# A nanobody against a Bacillaceae group-specific protein

## The starting design and its fit

The starting design was a nanobody (VHH) of 124 residues, modelled against a group-specific protein from Bacillaceae. All structures and binding effects described here were inferred by computation, and none was measured.

Target sequence: MRFDEQPVTVDENVNVFAAIPEDGTVIGTATQEELQMAQELECRHLAHMRLMDSNIQIQGASYKELLQEYLEFETKSAEFWKAIYKRLDVPWEWILRIDLAHGYIYVINPFDDEVID

Starting nanobody: QVQLVESGGGLVQAGGSLRLSCAASRRIDSFPAMAWFRQAPGKEREFVAKINISGGSTTYGDSVKGRFTISRDKGKNTVYLQMDSLKPEDTAVYYCAAFEKYFSPGYSLLKIYWGQGTQVTVSS

A model of the two together, with the target as the first chain:
């Protein structure tokens, strides 16, 4: 399912921007499997960042494989979040963050002074 | 890097009509949605209208429902706000916004591009 095709209430009687919860509002909890996947994805992300920051020379063929793994990682991250939005029935407009230590899923409100870019 | 340029603002008498335009520097098909917001002096920025670019579905703020119409023209790469039955309370700077959605392992991100704004003044 494409993200922009999510079943969002889009009739003229709904204002999803006005319904954004206060910054930091917890709206759900990651399942055990979701939390493990988020932690795995974060570890892969950090590994990619460390390789890019290293002094290790990357040969052309190895560079292509690394780029392909990074693209797979980005695809899996998007699929992971789209599944969470669907499970929690959350408008695509909301910004969500997951607490990797405890599994809380909470909202970032971009219209509050405390919004993190 | 996206630039949004609003036009069509000005002075209009109560009961009158005005059409705002928002031209984008990037194809509007690339955004899931675009919107209009407004901000009157001393007040918080207020949602006015949103359009989902792909399907054309629309959402309106309560204060403008029935009087304002948002539309898009993909060929002209432009989003419009038709404002009818204008009231002095509609006086504000109107901002065009475009949205992008990104995902990282720890959070989703909604990026909002803002225009510079166009002044609408409704006199009694």
């Amino acid at each position: 399912m494409r993200f922009d095709e999510q079943p969002v209430t889009v009739d003229e009687n709904v204002n999803v921007f006005a319904a954004i919860p206060e910054d930091g509002t917890v709206i759900g909890t990651a399942t055990q499997e979701e939390l493990q996947m988020a932690q795995e994805l974060e570890c892969r992300h950090l590994a990619h960042m460390r390789l890019m920051d290293s002094n290790i020379q990357i040969q052309g063929a190895s560079y292509k494989e690394l780029l392909q793994e990074y693209l797979e990682f980005e695809t899996k991250s998007a699929e992971f979040w789209k599944a969470i939005y669907k499970r929690l029935d959350v408008p695509w407009e909301w910004i969500l963050r997951i607490d990797l230590a405890h599994g809380y899923i909470y909202v970032i409100n971009p219209f509050d002074d405390e919004v993190i870019d | 890097q996206v630039q949004l340029v609003e036009s069509g603002g000005g002075l209009v008498q109560a009961g009158g009509s005005l059409r705002l335009s928002c031209a984008a520097s990037r194809r509007i098909d690339s955004f899931p949605a675009m919107a209009w917001f407004r901000q009157a002096p001393g007040k918080e920025r207020e949602f006015v209208a949103k359009i989902n670019i792909s399907g054309g579905s629309t959402t309106y703020g309560d204060s403008v429902k029935g009087r304002f119409t948002i539309s898009r023209d993909k060929g002209k790469n432009t989003v419009y706000l038709q404002m009818d039955s204008l009231k002095p309370e509609d006086t504000a700077v109107y901002y065009c916004a475009a949205f992008e959605k990104y995902f990282s392992p720890g959070y989703s991100l909604l990026k909002i591009y803002w225009g510079q704004g166009t002044q609408v003044t409704v006199s009694s």

Residues are numbered sequentially along each chain, without an antibody numbering scheme.

The nanobody sat mainly on its CDR3 loop. Its Phe103 and Pro105 rested on the target's helices, while the backbone of Gly106 and Ser108 paired with the target strand running from Leu96 to Ile98. The target's Trp92 was surrounded by CDR1 and CDR3 side chains. Nearby, the binder's Lys50 formed a salt bridge with target Glu93, and framework phenylalanines touched target Asn15 and Phe17.

Each variant was built on the current lead, the best design up to that point, and compared with it.

## Around the target's Trp92 loop and adjoining helix

Replacing leucine 110 with glycine in the binder's CDR3 was predicted to impair binding. The leucine had lain against the target's Trp92, Glu93 and Ile95, and the variant could not be placed with confidence. Glycine has no side chain and loosens the backbone, so it probably left this surface uncovered.

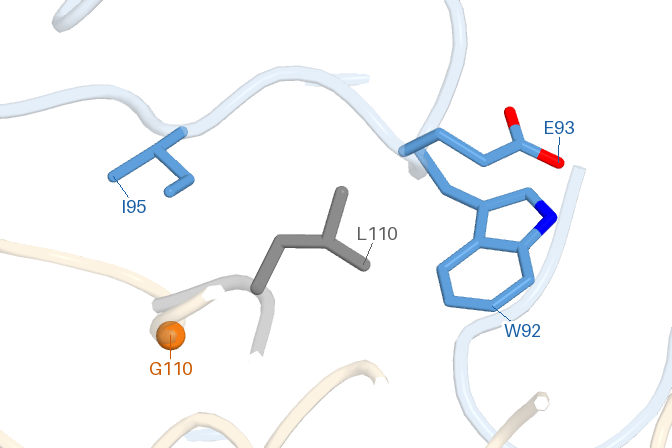
Leucine 110 to glycine beside target Trp92, Glu93 and Ile95, with the old side chain in gray, the new residue in orange and target residues in blue. In every panel, a dashed line is a polar contact in that particular model; some don't hold up in repeat predictions, and the text doesn't count them.

With threonine 58 to asparagine in CDR2 and phenylalanine 103 to glutamine in CDR3, the modelled interaction got weaker. Thr58 had only grazed target Glu12, whereas Phe103 had covered target Phe3, Ala78, Trp81 and Lys82. No reliable pose emerged. Losing the ring seems the likelier cause, though the replacements were not separated.

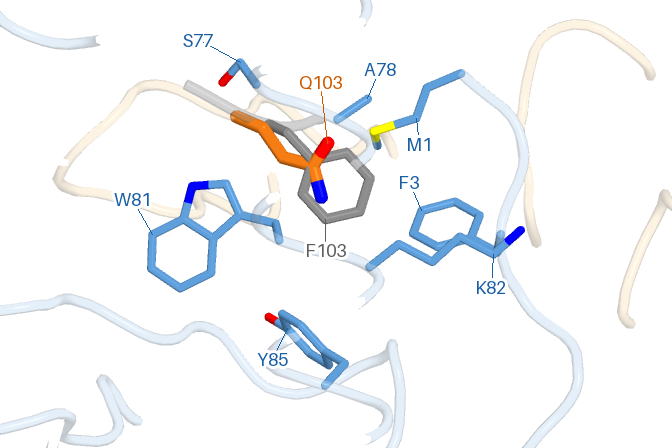
Phenylalanine 103 to glutamine, with target Phe3, Ala78, Trp81 and Lys82.

Changing lysine 101 to isoleucine in CDR3 brought a predicted loss. The lysine had touched target Phe3 and Trp92 and hydrogen-bonded to Tyr85 and the backbone of Trp92 and Trp94. Isoleucine has no amino group to make those bonds, which may explain why the variant's placement was uncertain.

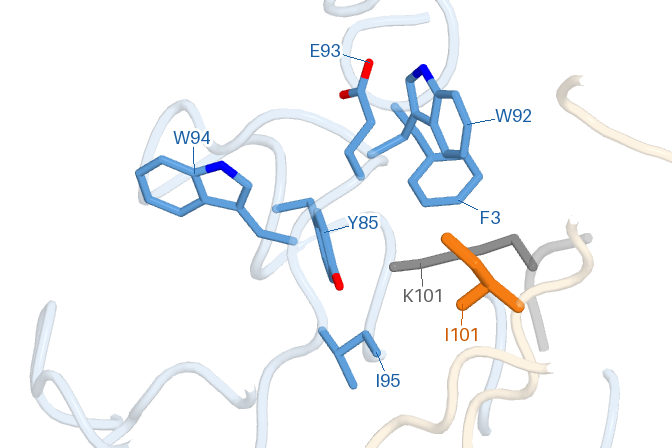
Lysine 101 to isoleucine, with target Phe3, Tyr85, Trp92 and Trp94.

Phenylalanine 103 to tyrosine improved predicted binding, and this variant became the current lead. The ring stayed on the target helix at Ala78, Trp81 and Lys82, but no longer contacted Phe3. The hydroxyl may suit a partly exposed site, although no new hydrogen bond appeared to explain the gain.

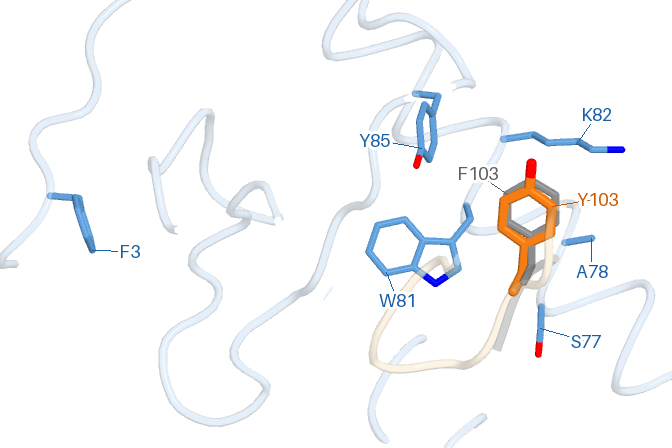
Phenylalanine 103 to tyrosine, with target Phe3, Ala78, Trp81 and Lys82.

Predicted binding was reduced when proline 32 to asparagine in CDR1 was combined with lysine 101 to methionine. Both original residues had leaned on target Trp92, and the variant found no dependable pose. Methionine approaches lysine's length but cannot donate its hydrogen bonds, while asparagine is more polar and flexible than proline. Either could have contributed.

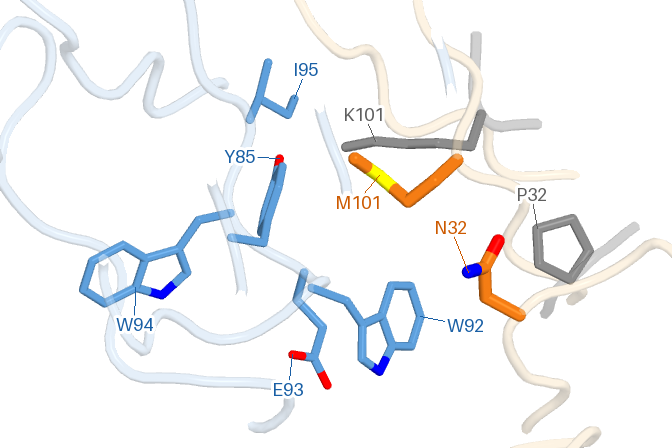
Lysine 101 to methionine and proline 32 to asparagine, with target Tyr85, Trp92 and Trp94.

Tyrosine 103 to glutamate produced a large predicted loss. The ring on target Ala78, Trp81 and Lys82 was gone, and the complex could not be modelled confidently. A carboxylate might have been expected to pair with Lys82, but the site apparently depended more on broad, nonpolar contact.

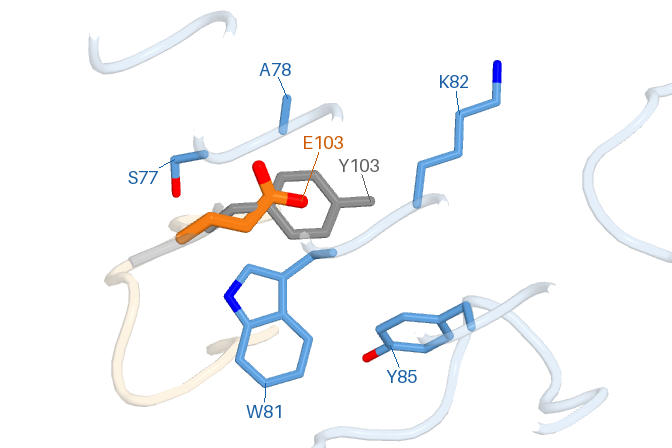
Tyrosine 103 to glutamate, with target Ala78, Trp81 and Lys82.

Together, tyrosine 103 to histidine and serine 108 to isoleucine were predicted to impair binding. The pose was unresolved, leaving the cause uncertain. Histidine offered the target helix a smaller, more polar ring. Isoleucine removed the CDR3 hydroxyl through which Ser108 had bonded to target Tyr85 and the Leu96 backbone.

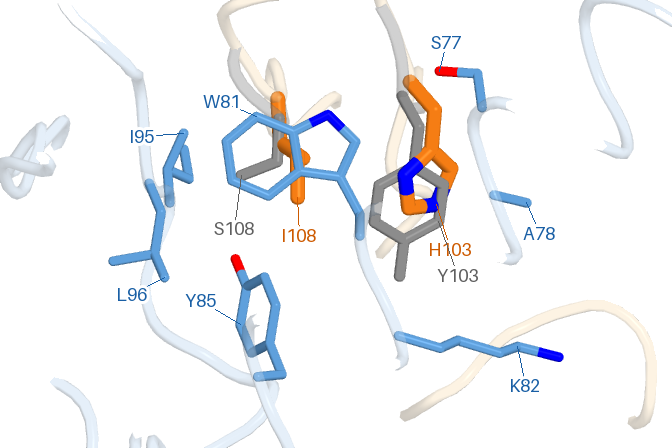
Serine 108 to isoleucine and tyrosine 103 to histidine, with target Trp81, Lys82, Tyr85 and Leu96.

## The target's strand and the Phe17 patch

The modelled interaction got stronger with tyrosine 107 to phenylalanine and serine 108 to threonine, and both CDR3 replacements entered the current lead. Phe107 still lay on target Arg97, though the backbone hydrogen bond from this position to Trp81 disappeared. Thr108 preserved serine's bonds to target Tyr85 and Leu96 and added contact with Trp81. Its extra methyl group plausibly filled a small gap, but neither replacement was tested alone.

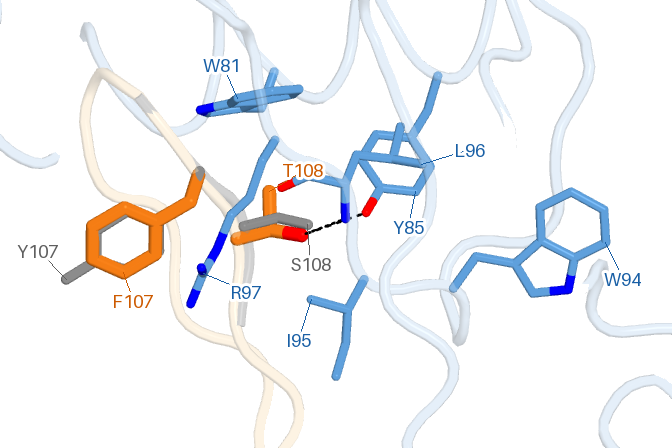
Serine 108 to threonine and tyrosine 107 to phenylalanine, with target Trp81, Tyr85, Leu96 and Arg97.

Phenylalanine 99 to proline with leucine 109 to arginine, both in CDR3, left predicted binding about the same, so the lead was retained. Pro99 kept contact with target Phe17 and also reached Trp92, while position 109 went from brushing target Ile95 to brushing Val8. The pose shifted, bringing binder Ala35, Leu110 and Ile112 against target Phe17, Val14 and Asn13, respectively. Binder Lys101 lost its packing on Trp92, so gains and losses may have cancelled.

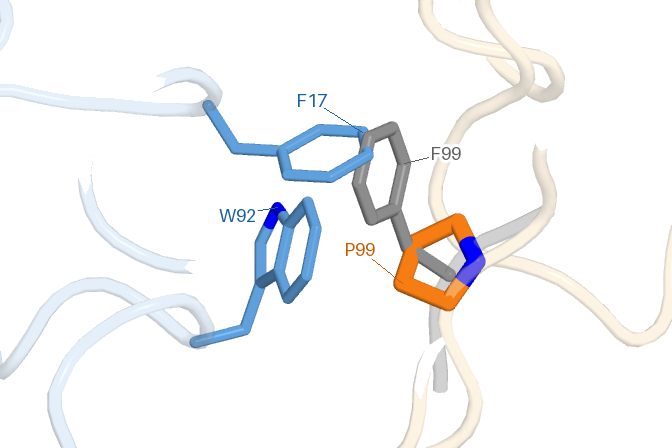
Phenylalanine 99 to proline near target Phe17 and Trp92, with the old binder superimposed on the new pose.

Threonine 108 to tyrosine sharply reduced predicted binding. Threonine had fitted against target Trp81 and Tyr85 while bonding to the Leu96 backbone, and the variant had no trustworthy pose. Tyrosine also carries a hydroxyl, but at the far end of a ring that was probably too bulky for this space.

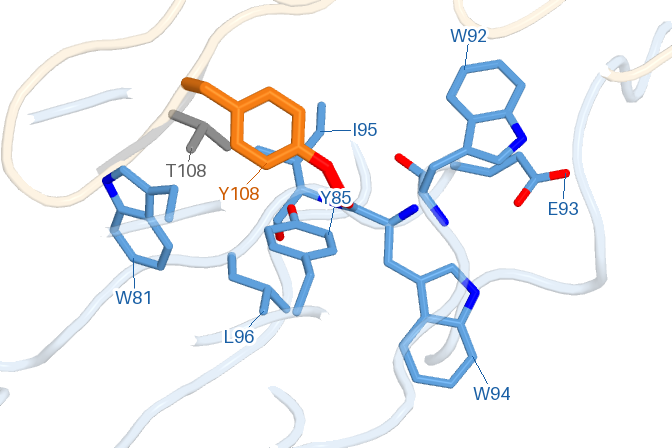
Threonine 108 to tyrosine, with target Trp81, Tyr85 and Leu96.

Glycine 106 to leucine in CDR3 gave a predicted gain and was carried forward. Glycine had contributed only backbone pairing with target Ile98. Leucine kept that pairing and reached target Glu42 and Leu100, apparently covering unused surface. The pose also shifted, and binder Pro105 gained a backbone hydrogen bond to target Trp81.

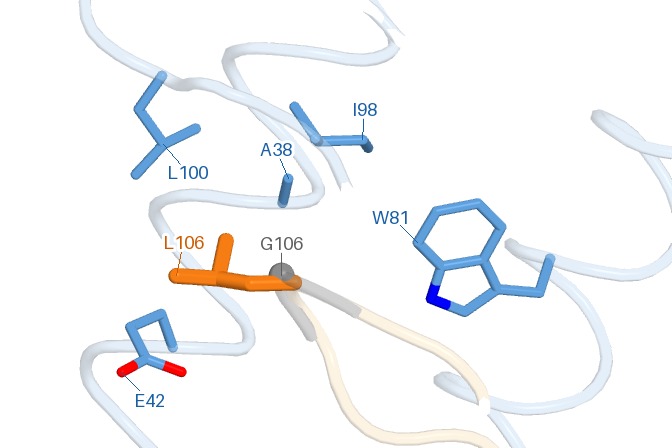
Glycine 106 to leucine, with target Glu42, Trp81, Ile98 and Leu100.

## The tip and flanks of CDR3

A large predicted loss followed proline 105 to lysine combined with isoleucine 112 to tyrosine. Pro105 had nestled among target Leu41, Glu42, His45 and Phe73, whereas Ile112 had no consistent target contact in the current lead. The variant could not be positioned reliably. Putting a long, charged chain in place of a compact, rigid ring is the more obvious suspect, but its effect was not isolated.

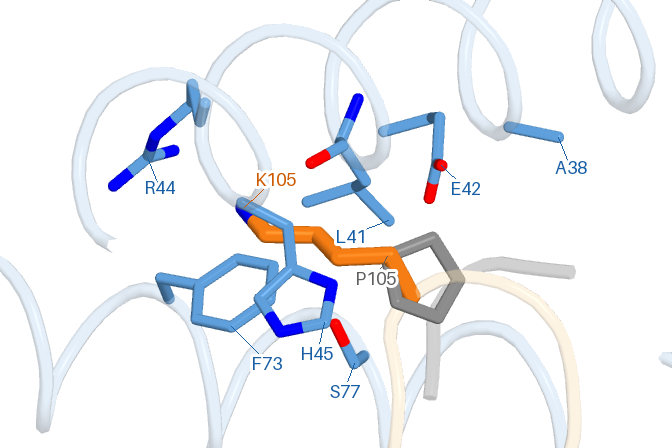
Proline 105 to lysine near target Leu41, Glu42, His45 and Phe73, with the variant superimposed on the earlier design's pose.

Phenylalanine 99 to methionine made little difference to predicted binding and was not kept. Methionine touched target Phe17 and Trp92, just as phenylalanine had. Together with the proline variant, this suggested that the position tolerated nonpolar side chains of different shapes.

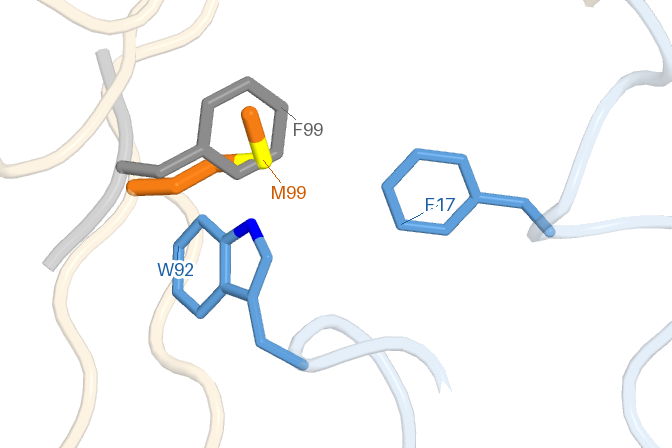
Phenylalanine 99 to methionine, with target Phe17 and Trp92.

With tyrosine 103 to histidine and leucine 110 to glutamine, the modelled interaction got much weaker. His103 held on to target Ala78 and Trp81 but exchanged Lys82 for Ser77. Gln110 only skimmed target Phe17 and the Trp92, Glu93 and Ile95 surface that leucine had covered. As the pose moved, binder Phe37 met target Val16, but binder Phe47 and Lys101 lost their packing on Asn15 and Trp92, respectively. Added polarity at either replaced position could have been costly.

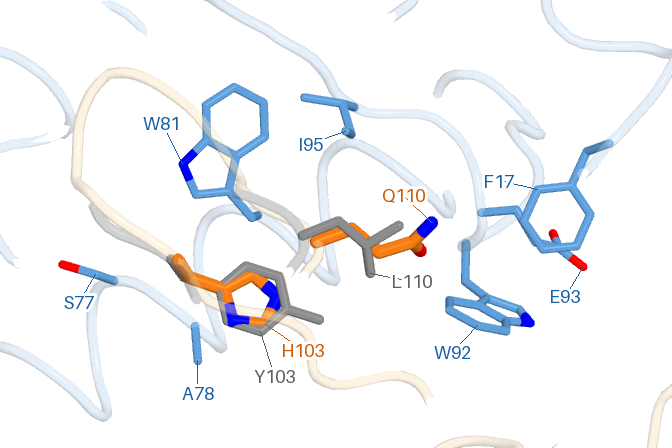
Leucine 110 to glutamine and tyrosine 103 to histidine, with target Ala78, Trp81, Trp92, Glu93 and Ile95.

Tyrosine 103 to leucine was predicted to impair binding severely. Leucine kept target Ala78 and Trp81, lost Lys82, and picked up Ser77, Phe3 and Met1, including a backbone bond to Met1. In the shifted pose, binder Lys101 and Tyr102 also engaged the target's N-terminus, and binder Phe47 met target Phe17. These added contacts do not explain the loss, but the result suggested that hydrophobicity could not substitute for a broad aromatic ring.

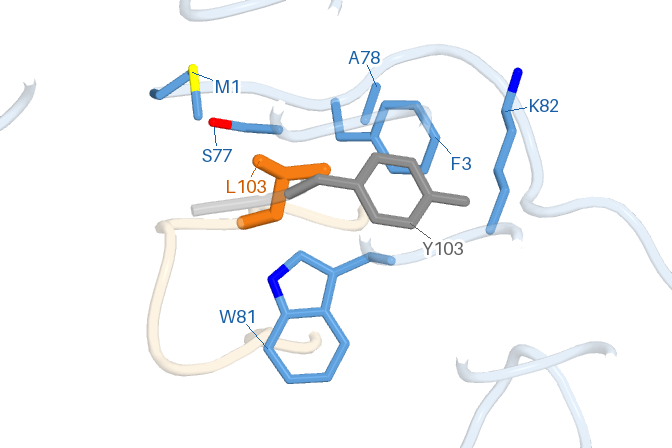
Tyrosine 103 to leucine, with target Met1, Phe3, Ser77, Ala78, Trp81 and Lys82.

## The target's Trp92 to Arg97 segment

Predicted binding was improved by phenylalanine 107 to isoleucine together with leucine 110 to isoleucine, making this variant the current lead. Ile107 retained target Arg97 and added Ile95. Ile110 stayed on target Trp92 and Glu93, trading Ile95 for Phe17. The framework moved too, with binder Phe47 passing from target Asn15 to Val16 and binder Phe37 leaving Phe17. Isoleucine favors extended backbone and may have suited the strand pairing, though the gain cannot be assigned to either position.

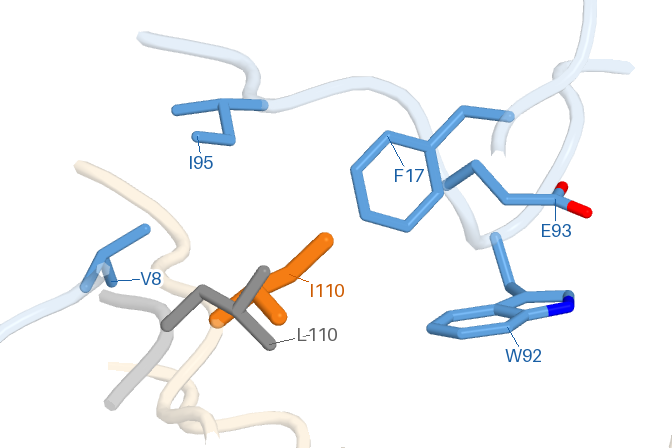
Leucine 110 to isoleucine, with target Phe17, Trp92, Glu93 and Ile95.

On this lead, lysine 101 to isoleucine gave a predicted loss. Isoleucine still touched target Trp92, but the hydrogen bonds to Tyr85 and the Trp92 and Trp94 backbone vanished. Binder Tyr103 gained contact with target Ser77, while Pro105 lost its bond to target Trp81. As in the earlier isoleucine variant, the missing amino group was the likely cause.

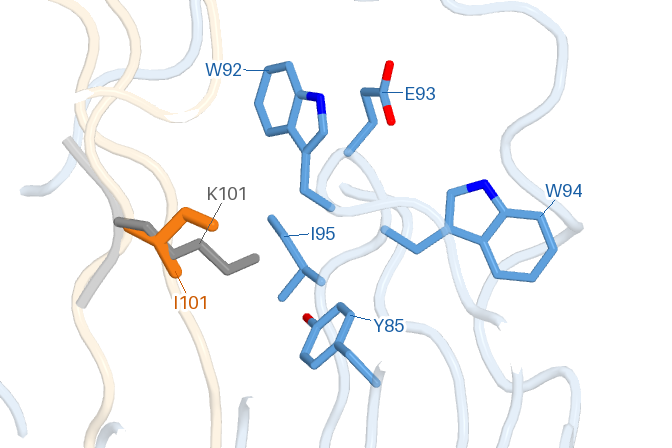
Lysine 101 to isoleucine, with target Tyr85, Trp92 and Trp94.

Asparagine 52 to tyrosine in CDR2, paired with lysine 101 to tryptophan, greatly weakened the modelled interaction. Asn52 had been only lightly in touch with target Trp92 and Glu93, and no convincing pose was found for the variant. Tryptophan probably could not reproduce lysine's hydrogen bonding, and either new ring may have crowded the loop.

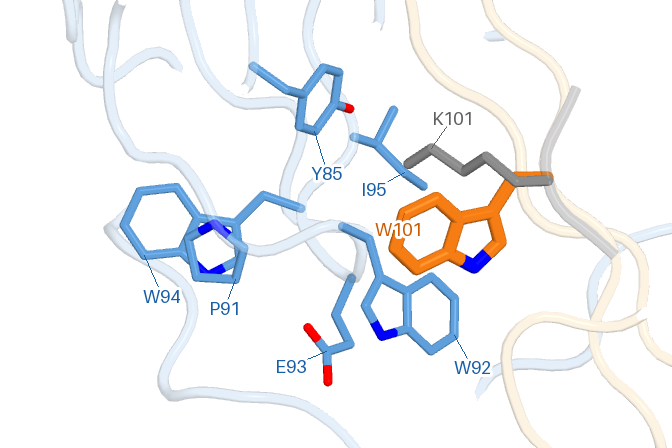
Lysine 101 to tryptophan near target Tyr85, Trp92 and Trp94, with the variant superimposed on the earlier design's pose.

## The assembled complex

The best design overall carried phenylalanine 103 to tyrosine, glycine 106 to leucine, tyrosine 107 to isoleucine, serine 108 to threonine and leucine 110 to isoleucine, all in CDR3. Its interface was modelled with confidence, and its predicted binding was far better than that of the starting design.

Final nanobody: QVQLVESGGGLVQAGGSLRLSCAASRRIDSFPAMAWFRQAPGKEREFVAKINISGGSTTYGDSVKGRFTISRDKGKNTVYLQMDSLKPEDTAVYYCAAFEKYYSPLITLIKIYWGQGTQVTVSS

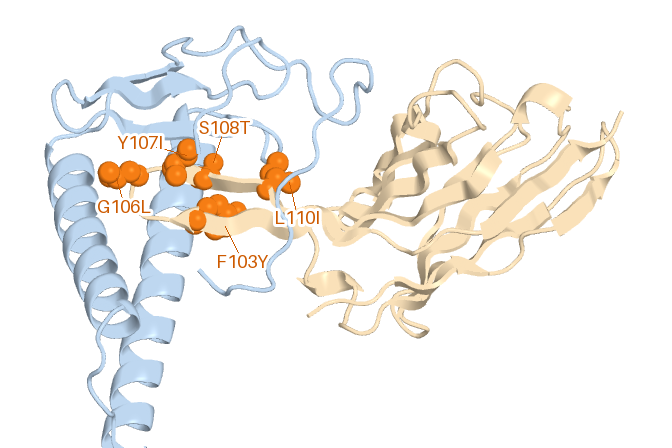
The whole final complex, with the target in pale blue, the binder in pale orange and side chains that differ from the start as orange spheres.

## What the target asks of a binder

The predictions favored a CDR3 that paired with the target's Leu96 to Ile98 strand and fitted closely against the adjacent helices. They favored lysine at binder position 101 to bond with target Tyr85 and the Trp92 loop, and a large aromatic ring at 103, preferably tyrosine, over target Trp81. Position 108 was best served by a small hydroxyl-bearing residue, with threonine in the best design.

Aliphatic side chains suited the other CDR3 sites: leucine at 106 toward target Leu100, and isoleucines at 107 and 110, which were tested as a pair. Proline at 105 appeared worth keeping, on the evidence of a combined variant, while position 99 accepted different nonpolar shapes.

The predictions argued against removing the amino group at 101, placing small, charged or aliphatic residues at 103, adding a bulky side chain at 108, or using glycine or a polar residue at 110.